Q: The target is the DUF2384 domain-containing protein from Azospirillum palustre.

Target sequence: MDDMVTTDRLAAMSSAEAQSLVDRLVAGRPVLAQALSVMPIQSPHMRYQWLVTSDTVIPGDITPLEAADRHDPTLDEVIVDLARGHGAD

Starting nanobody, numbered sequentially rather than by an antibody scheme: QVQLQESGGGLVQSGGSLRLSCAASRNISRFITIGWYRQAPGNQRELVASIISRRLTQYVDSVKGRFTISRDIAENTVYLQMNSLNPEDTAVYYCKGLKYKGFGKYDYWGKGTQVTVSS

Predicted structure:
Amino acid sequence: MDDMVTTDRLAAMSSAEAQSLVDRLVAGRPVLAQALSVMPIQSPHMRYQWLVTSDTVIPGDITPLEAADRHDPTLDEVIVDLARGHGAD
Amino acid sequence: QVQLQESGGGLVQSGGSLRLSCAASRNISRFITIGWYRQAPGNQRELVASIISRRLTQYVDSVKGRFTISRDIAENTVYLQMNSLNPEDTAVYYCKGLKYKGFGKYDYWGKGTQVTVSS
């Protein structure tokens, strides 16, 4: 409940508040911690948005958060590579 | 910047085989996805096969068991082996790569290669 917020609410959050939100979503989901550790983008607002936005790259057109909860090693690989890809060039 | 060039299309009899190649001007391991789409006259482009991340492959149901996507990173090339071709496979086949730049997603398309399957 408190872990999911609207776009308007997110925009109103301080960096500390957004970071706390991201930390709660990552808790208990090691693959997301791994993904964020290799993600070049550091903004907690942008990290939250990534976690909860569906992506056609992910099989099933699901969010990284949903993919992590599938506990599927192949999806885990996709999540980490997706997070890493921002610095490829 | 990145350019993709398809080759290997042509005319083939039903039941025959073709191998398409997609040569990239830059390191293909930088694409989060790379694969093949096709477009028959009067239709929208449809996904045929793709490689997602390092090794996850996807195929449209109509080609499963007949087509195989693969890549050779050293040669900067993605392949589509097409077996047991039938006339419904007739289309222009396009290579497509997807990269992130920041949070922007960028599609890179080849010019296409015609595949025509005669009865």

A: Every structure and every shift in binding here is computed, not measured.

Q: Is the L56N+Y100H+G102W+F103I variant predicted to bind the target more strongly than the starting nanobody?

A: No, it appears to bind more weakly. These changes alter the binder's CDR2 at position 56 and three positions in CDR3. Neither design settles into a reliable position on the target, so contacts cannot explain the drop. The starting nanobody remains the reference, the best design so far, on which each step builds.

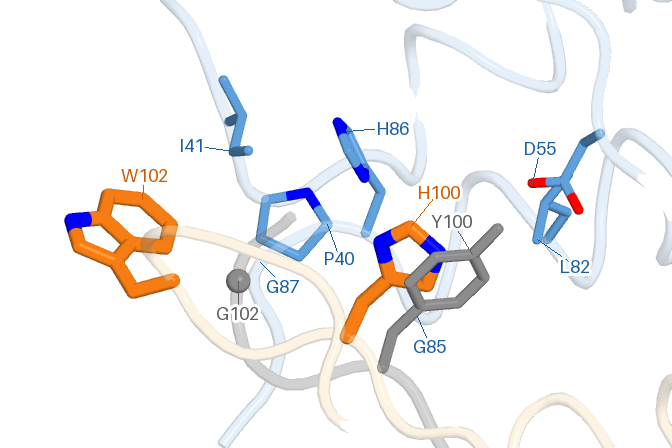
Y100H and G102W near target Ile41, Asp55, Leu82 and His86, with old side chains in gray, new ones in orange and target residues in blue. Throughout, dashed lines are the polar contacts of just the one model drawn; the text follows the consensus of the predictions, so the two can differ.

Q: Would the I32Y+R54G+L56Y+K105H variant bind less well than the reference?

A: Yes, less well, by prediction. It puts tyrosines into CDR1 and CDR2 and removes positive side chains from CDR2 and CDR3. Its placement is also uncertain, and no single change can be blamed. The reference stays.

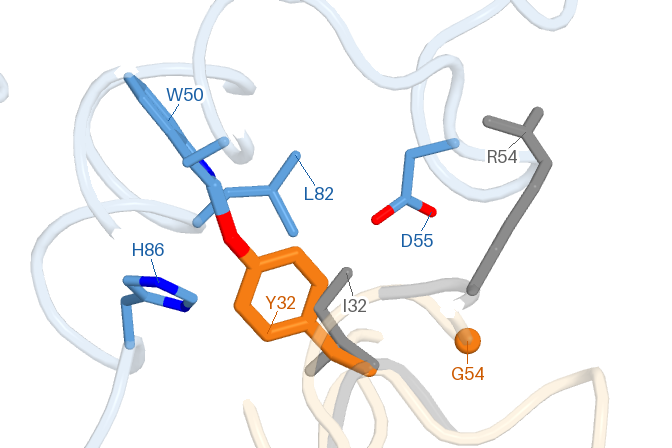
I32Y and R54G near target Trp50, Asp55, Leu82 and His86, with the old binder overlaid on the new pose.

Q: How does I52F fare against the reference?

A: It is predicted to fare worse and is dropped. A branched aliphatic side chain in CDR2 becomes a larger aromatic ring, but without a trustworthy binding mode for either design, the cause is unclear.

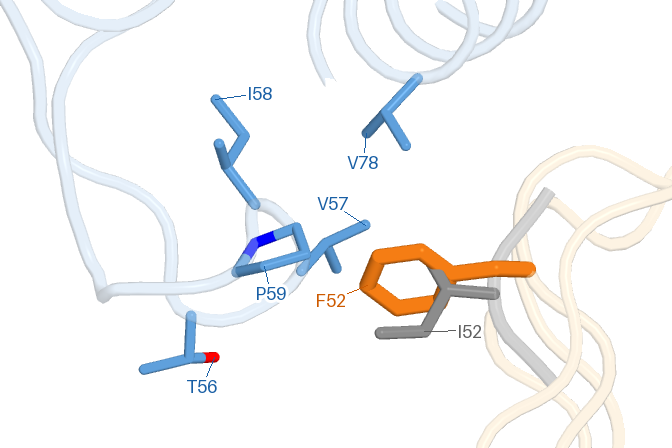
I52F beside target Val57, Pro59 and Val78.

Q: Tighter or looser predicted binding after R30H?

A: Neither, really. Histidine shortens this CDR1 side chain and removes most of its charge, yet the model still cannot place the binder with confidence. Arg30 stays.

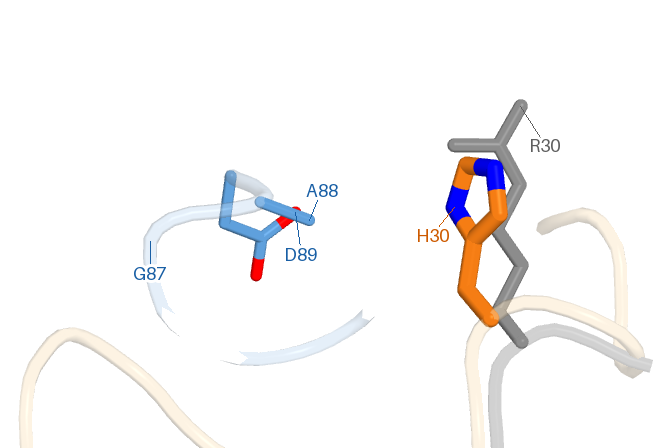
R30H beside target Gly87, Ala88 and Asp89.

Q: Does Y100S improve the fit with the target?

A: Yes, predicted binding improves, and this becomes the reference. Where Tyr100 gave no dependable pose, the binder now has one, with its Ser100 brushing target Leu82 and Gly85. Such light contact suggests that the gain comes from shedding the bulky ring, which may let CDR3 settle against the target.

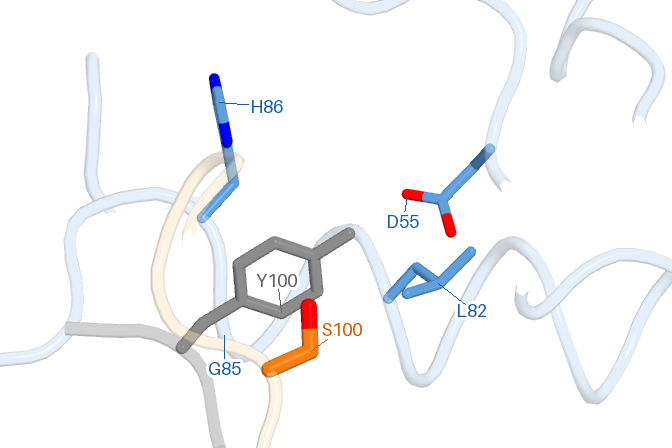
Y100S among target Asp55, Leu82, Gly85 and His86.

Q: Is K101S expected to be beneficial, detrimental or neutral?

A: Detrimental, so Lys101 stays. This CDR3 lysine only grazes target Gly85 and Ala88, and serine does much the same while also brushing His86. The losses come further along the loop: binder Phe103 leaves target Trp50, and binder Lys105 leaves target Val57. A long, charged side chain at 101 may help hold the loop in shape.

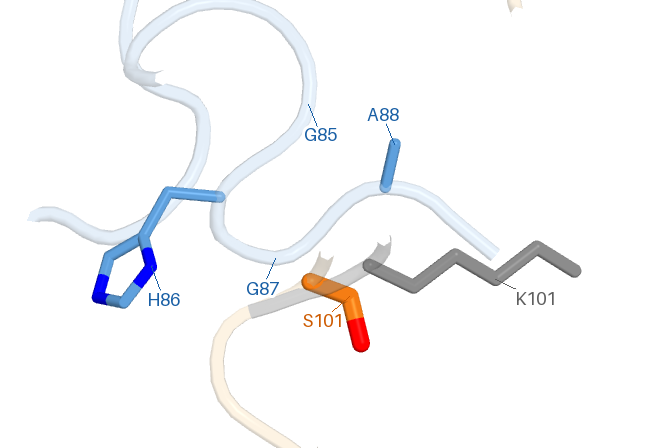
K101S beside target Gly85, His86, Gly87 and Ala88.

Q: Is G102L predicted to bind more strongly?

A: No, it appears comparable. Gly102 in the binder's CDR3 forms a backbone hydrogen bond with target Gly85. Leucine gives that up and rests against target Ile41 instead, while binder Phe103 loses its packing with target Trp50. The new hydrophobic contact seems to roughly offset the losses, and the reference is unchanged.

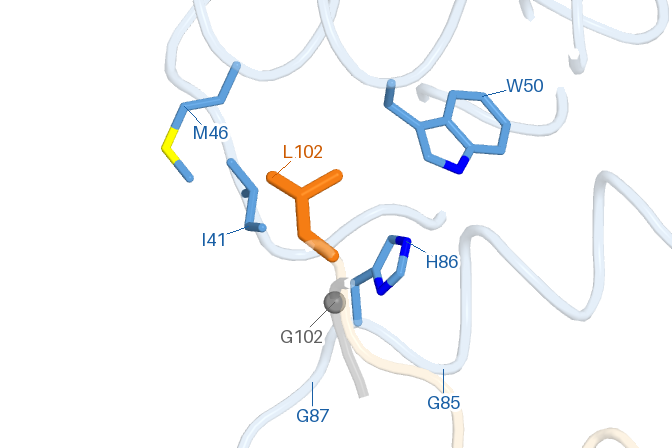
G102L with target Ile41, Met46, Trp50 and Gly85.

Q: Would G102A bind less well than the reference?

A: Yes, it is expected to. Alanine also forfeits the backbone bond to target Gly85, but its methyl group scarcely reaches target Ile41. It probably pays the price of replacing glycine without earning leucine's packing in return. Gly102 stays.

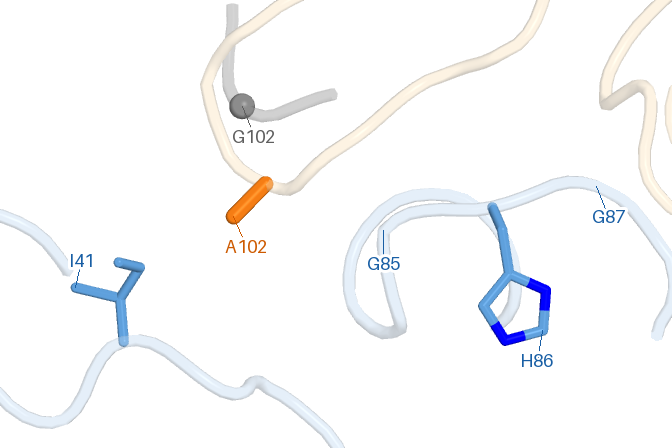
G102A near target Ile41, Gly85 and His86.

Q: How does R54L fare?

A: Far worse in the prediction, and it is discarded. Arg54 in the binder's CDR2 makes only glancing contact with target Glu77 and Asp81, yet with leucine the binder loses its reliable placement. Both target residues are acidic, so the likely reason is that arginine's positive charge attracts them even without close packing, which leucine cannot do.

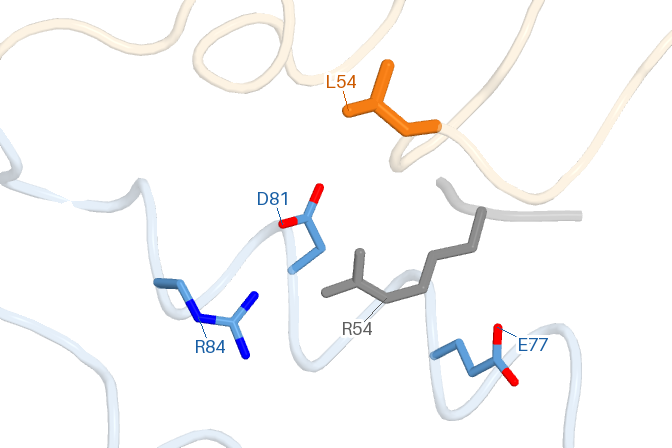
R54L facing target Glu77, Asp81 and Arg84.

Q: Tighter or looser after S53R?

A: Much looser, as modelled, so Ser53 stays. This CDR2 serine sits against target Val78 and hydrogen-bonds to Asp81, whereas the arginine variant has no dependable pose. Although the patch is acidic, this spot seems to need a small polar group, and arginine is probably too large for it.

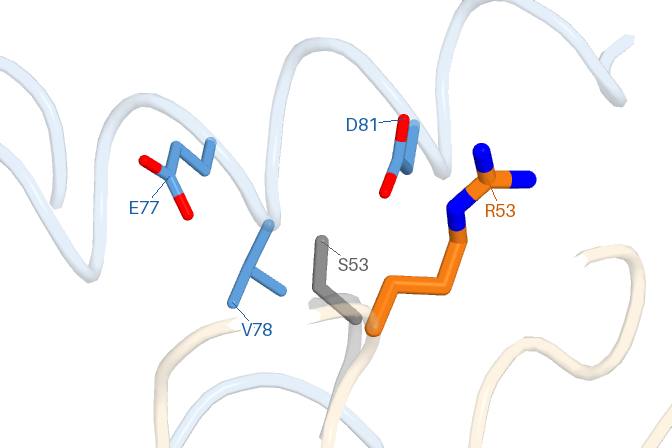
S53R beside target Glu77, Val78 and Asp81, with the variant overlaid on the earlier design's pose.

Q: Does T33A+L98I+G102L+Y106W improve complementarity at the interface?

A: Yes, predicted binding improves, and all four changes enter the reference. Binder Leu102 again gives up the backbone bond to target Gly85, but now lies against Met39, Ile41 and Trp50, a hydrophobic group well suited to leucine. Binder Gln58 also gains packing with target Pro59.

The other changes show little directly. In CDR1, Ala33 loses threonine's faint contact with target Val57. In CDR3, Ile98 skims that valine as leucine did, and neither tyrosine nor tryptophan at 106 makes lasting contact. Since G102L alone was neutral, the credit belongs to the combination.

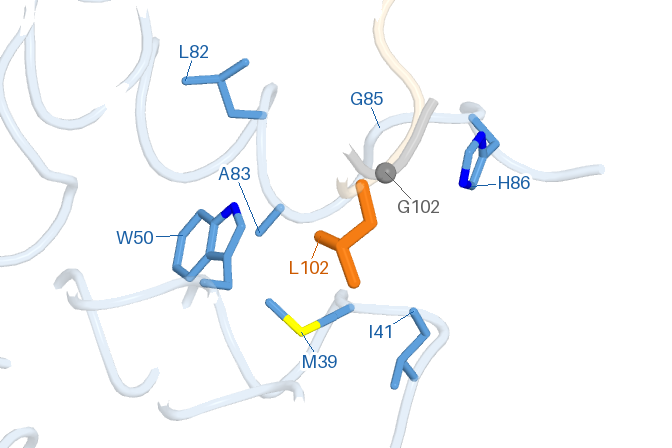
G102L with target Met39, Ile41, Trp50 and Gly85.

Q: Which label fits the prediction for G104S: beneficial, detrimental or neutral?

A: Beneficial, and it joins the reference. Neither glycine nor serine at this CDR3 position stays in touch with the target, and binder Leu102 even loses its packing with target Trp50. The contacts do not explain the gain, though serine may make the loop less flexible.

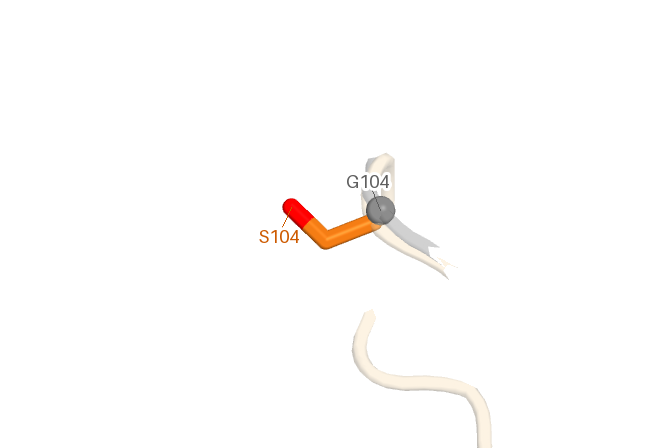
G104S, with no target residue close enough to be drawn.

Q: Is I52V+S53D+S100Y+F103Y predicted to bind more strongly?

A: No, it appears to bind far more weakly and is set aside. In the reference, binder Ile52 packs against target Pro59 and Val78, and Ser53 hydrogen-bonds to target Asp81 and the Glu77 backbone. Binder Ser100 makes a backbone bond with target His86, while Phe103 lies against target Met46, Gln49 and Trp50. The variant cannot be placed reliably. An aspartate beside the target's acids could be repelled, and the tyrosine at 100 could crowd the loop, but these effects cannot be separated.

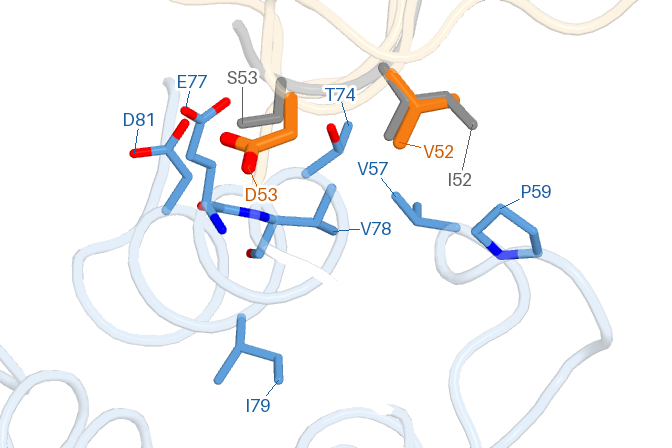
S53D and I52V near target Pro59, Glu77, Val78 and Asp81, with the variant overlaid on the earlier design's pose.

Q: Would K101R bind less well?

A: No, about as well, by prediction. Binder Lys101 now packs against target Ala88, while arginine merely brushes Gly85. The tie fits the idea that length or positive charge matters more here than a particular contact. The reference keeps lysine.

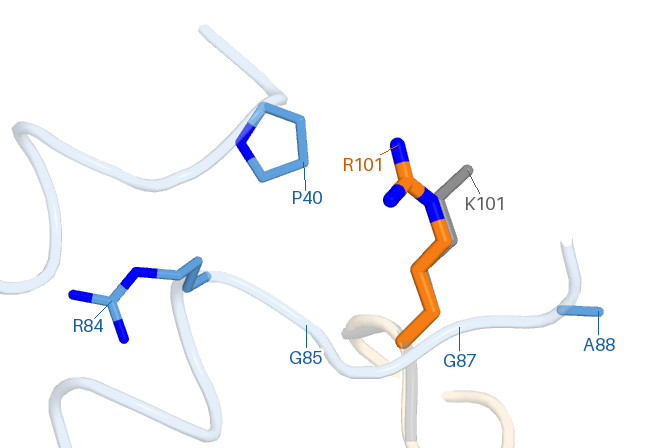
K101R near target Arg84, Gly85, Gly87 and Ala88.

Q: How does R30S+S53G+S100Y+K101R fare against the reference?

A: It is predicted to fare much worse, and the binder shifts on the target. Binder Arg30 makes a backbone bond with target Gly87 and packs against Asp89, while serine keeps no stable contact. Gly53 loses serine's hydrogen bonds and its packing with target Val78, only grazing Asp81. Tyr100 trades the backbone bond with target His86 for a hydrogen bond to Asp55 and packing with Leu82 and His86. Arg101 leaves target Ala88 and just reaches Asp89.

Elsewhere, binder Ile32 comes away from target Asp81 and His86, binder Arg54 moves its packing from target Glu77 to Asp81 and gains a backbone hydrogen bond there, and binder Leu56 meets target Val78. The new contacts apparently fail to repay the lost ones, though no one change can be singled out. The reference stays.

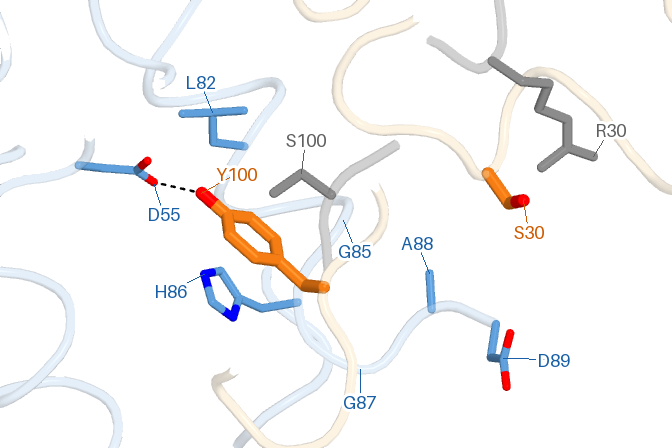
S100Y and R30S near target Asp55, Leu82, His86, Gly87 and Asp89.

Q: Tighter or looser after I52M+K99H+F103W+K105E?

A: Far looser in the prediction, so none is kept. Besides replacing binder Ile52 and Phe103, this step removes Lys99, which lies along target His86 and Gly87, and Lys105, which forms a salt bridge with target Asp55 and packs against Val57. No credible pose remains. Glutamate at 105 would plausibly repel Asp55, but the other changes may contribute too.

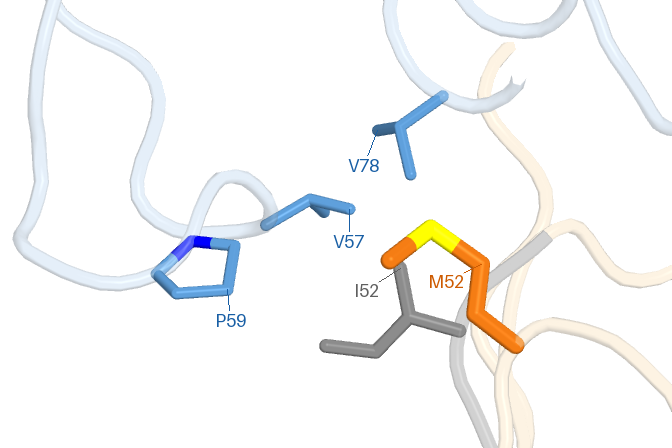
I52M near target Val57, Pro59 and Val78, with the variant overlaid on the earlier design's pose.

Q: Which design comes out best overall?

A: The one carrying T33A+L98I+Y100S+G102L+G104S+Y106W. It is predicted to bind far better than the starting nanobody, although its modelled interface is only moderately certain.

Its sequence: QVQLQESGGGLVQSGGSLRLSCAASRNISRFIAIGWYRQAPGNQRELVASIISRRLTQYVDSVKGRFTISRDIAENTVYLQMNSLNPEDTAVYYCKGIKSKLFSKWDYWGKGTQVTVSS

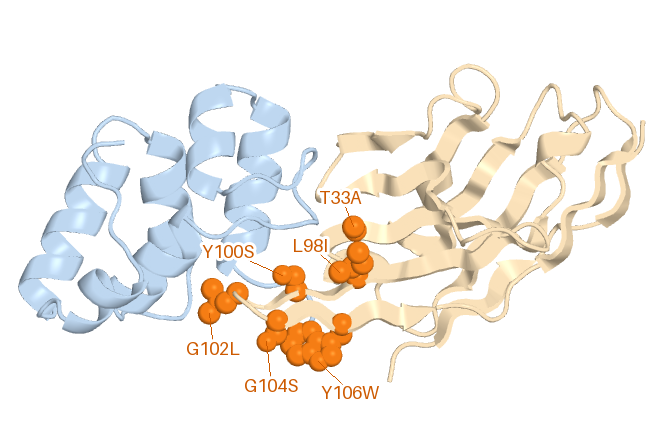
The whole final complex, with the target in pale blue, the binder in pale orange and side chains that differ from the start as orange spheres.

Q: What does this target want from a binder?

A: The predictions favor a CDR2 that complements the target's acidic helix. Binder Arg54 forms a salt bridge with target Asp81, despite the like charge of target Arg84 nearby, and binder Arg55 pairs with target Glu77. Position 53 suits a small hydrogen-bonding residue such as serine. Around these, aliphatic side chains supply packing: binder Ile52 against target Pro59 and Val78, Leu56 against Pro59 and Thr74, and CDR1's Ile32 against Val57, Asp81, Leu82 and His86.

In CDR3, they favor a small residue at 100, whose backbone bonds to target His86, and lysine or arginine at 101. Together with Arg30 and Lys99, these line the target's tail from His86 to Asp89. Hydrophobic Leu102 covers target Met39 and Ile41, Phe103 covers Met46, Gln49 and Trp50, and positive Lys105 pairs with Asp55. Serine is favored over glycine at 104 without any lasting contact.

The clearest things to avoid are arginine at 53, a hydrophobic replacement for Arg54, tyrosine at 100, serine at 101 and alanine at 102. Negative charges at 53 or 105 also look unfavorable, though that is inferred only from steps with several changes.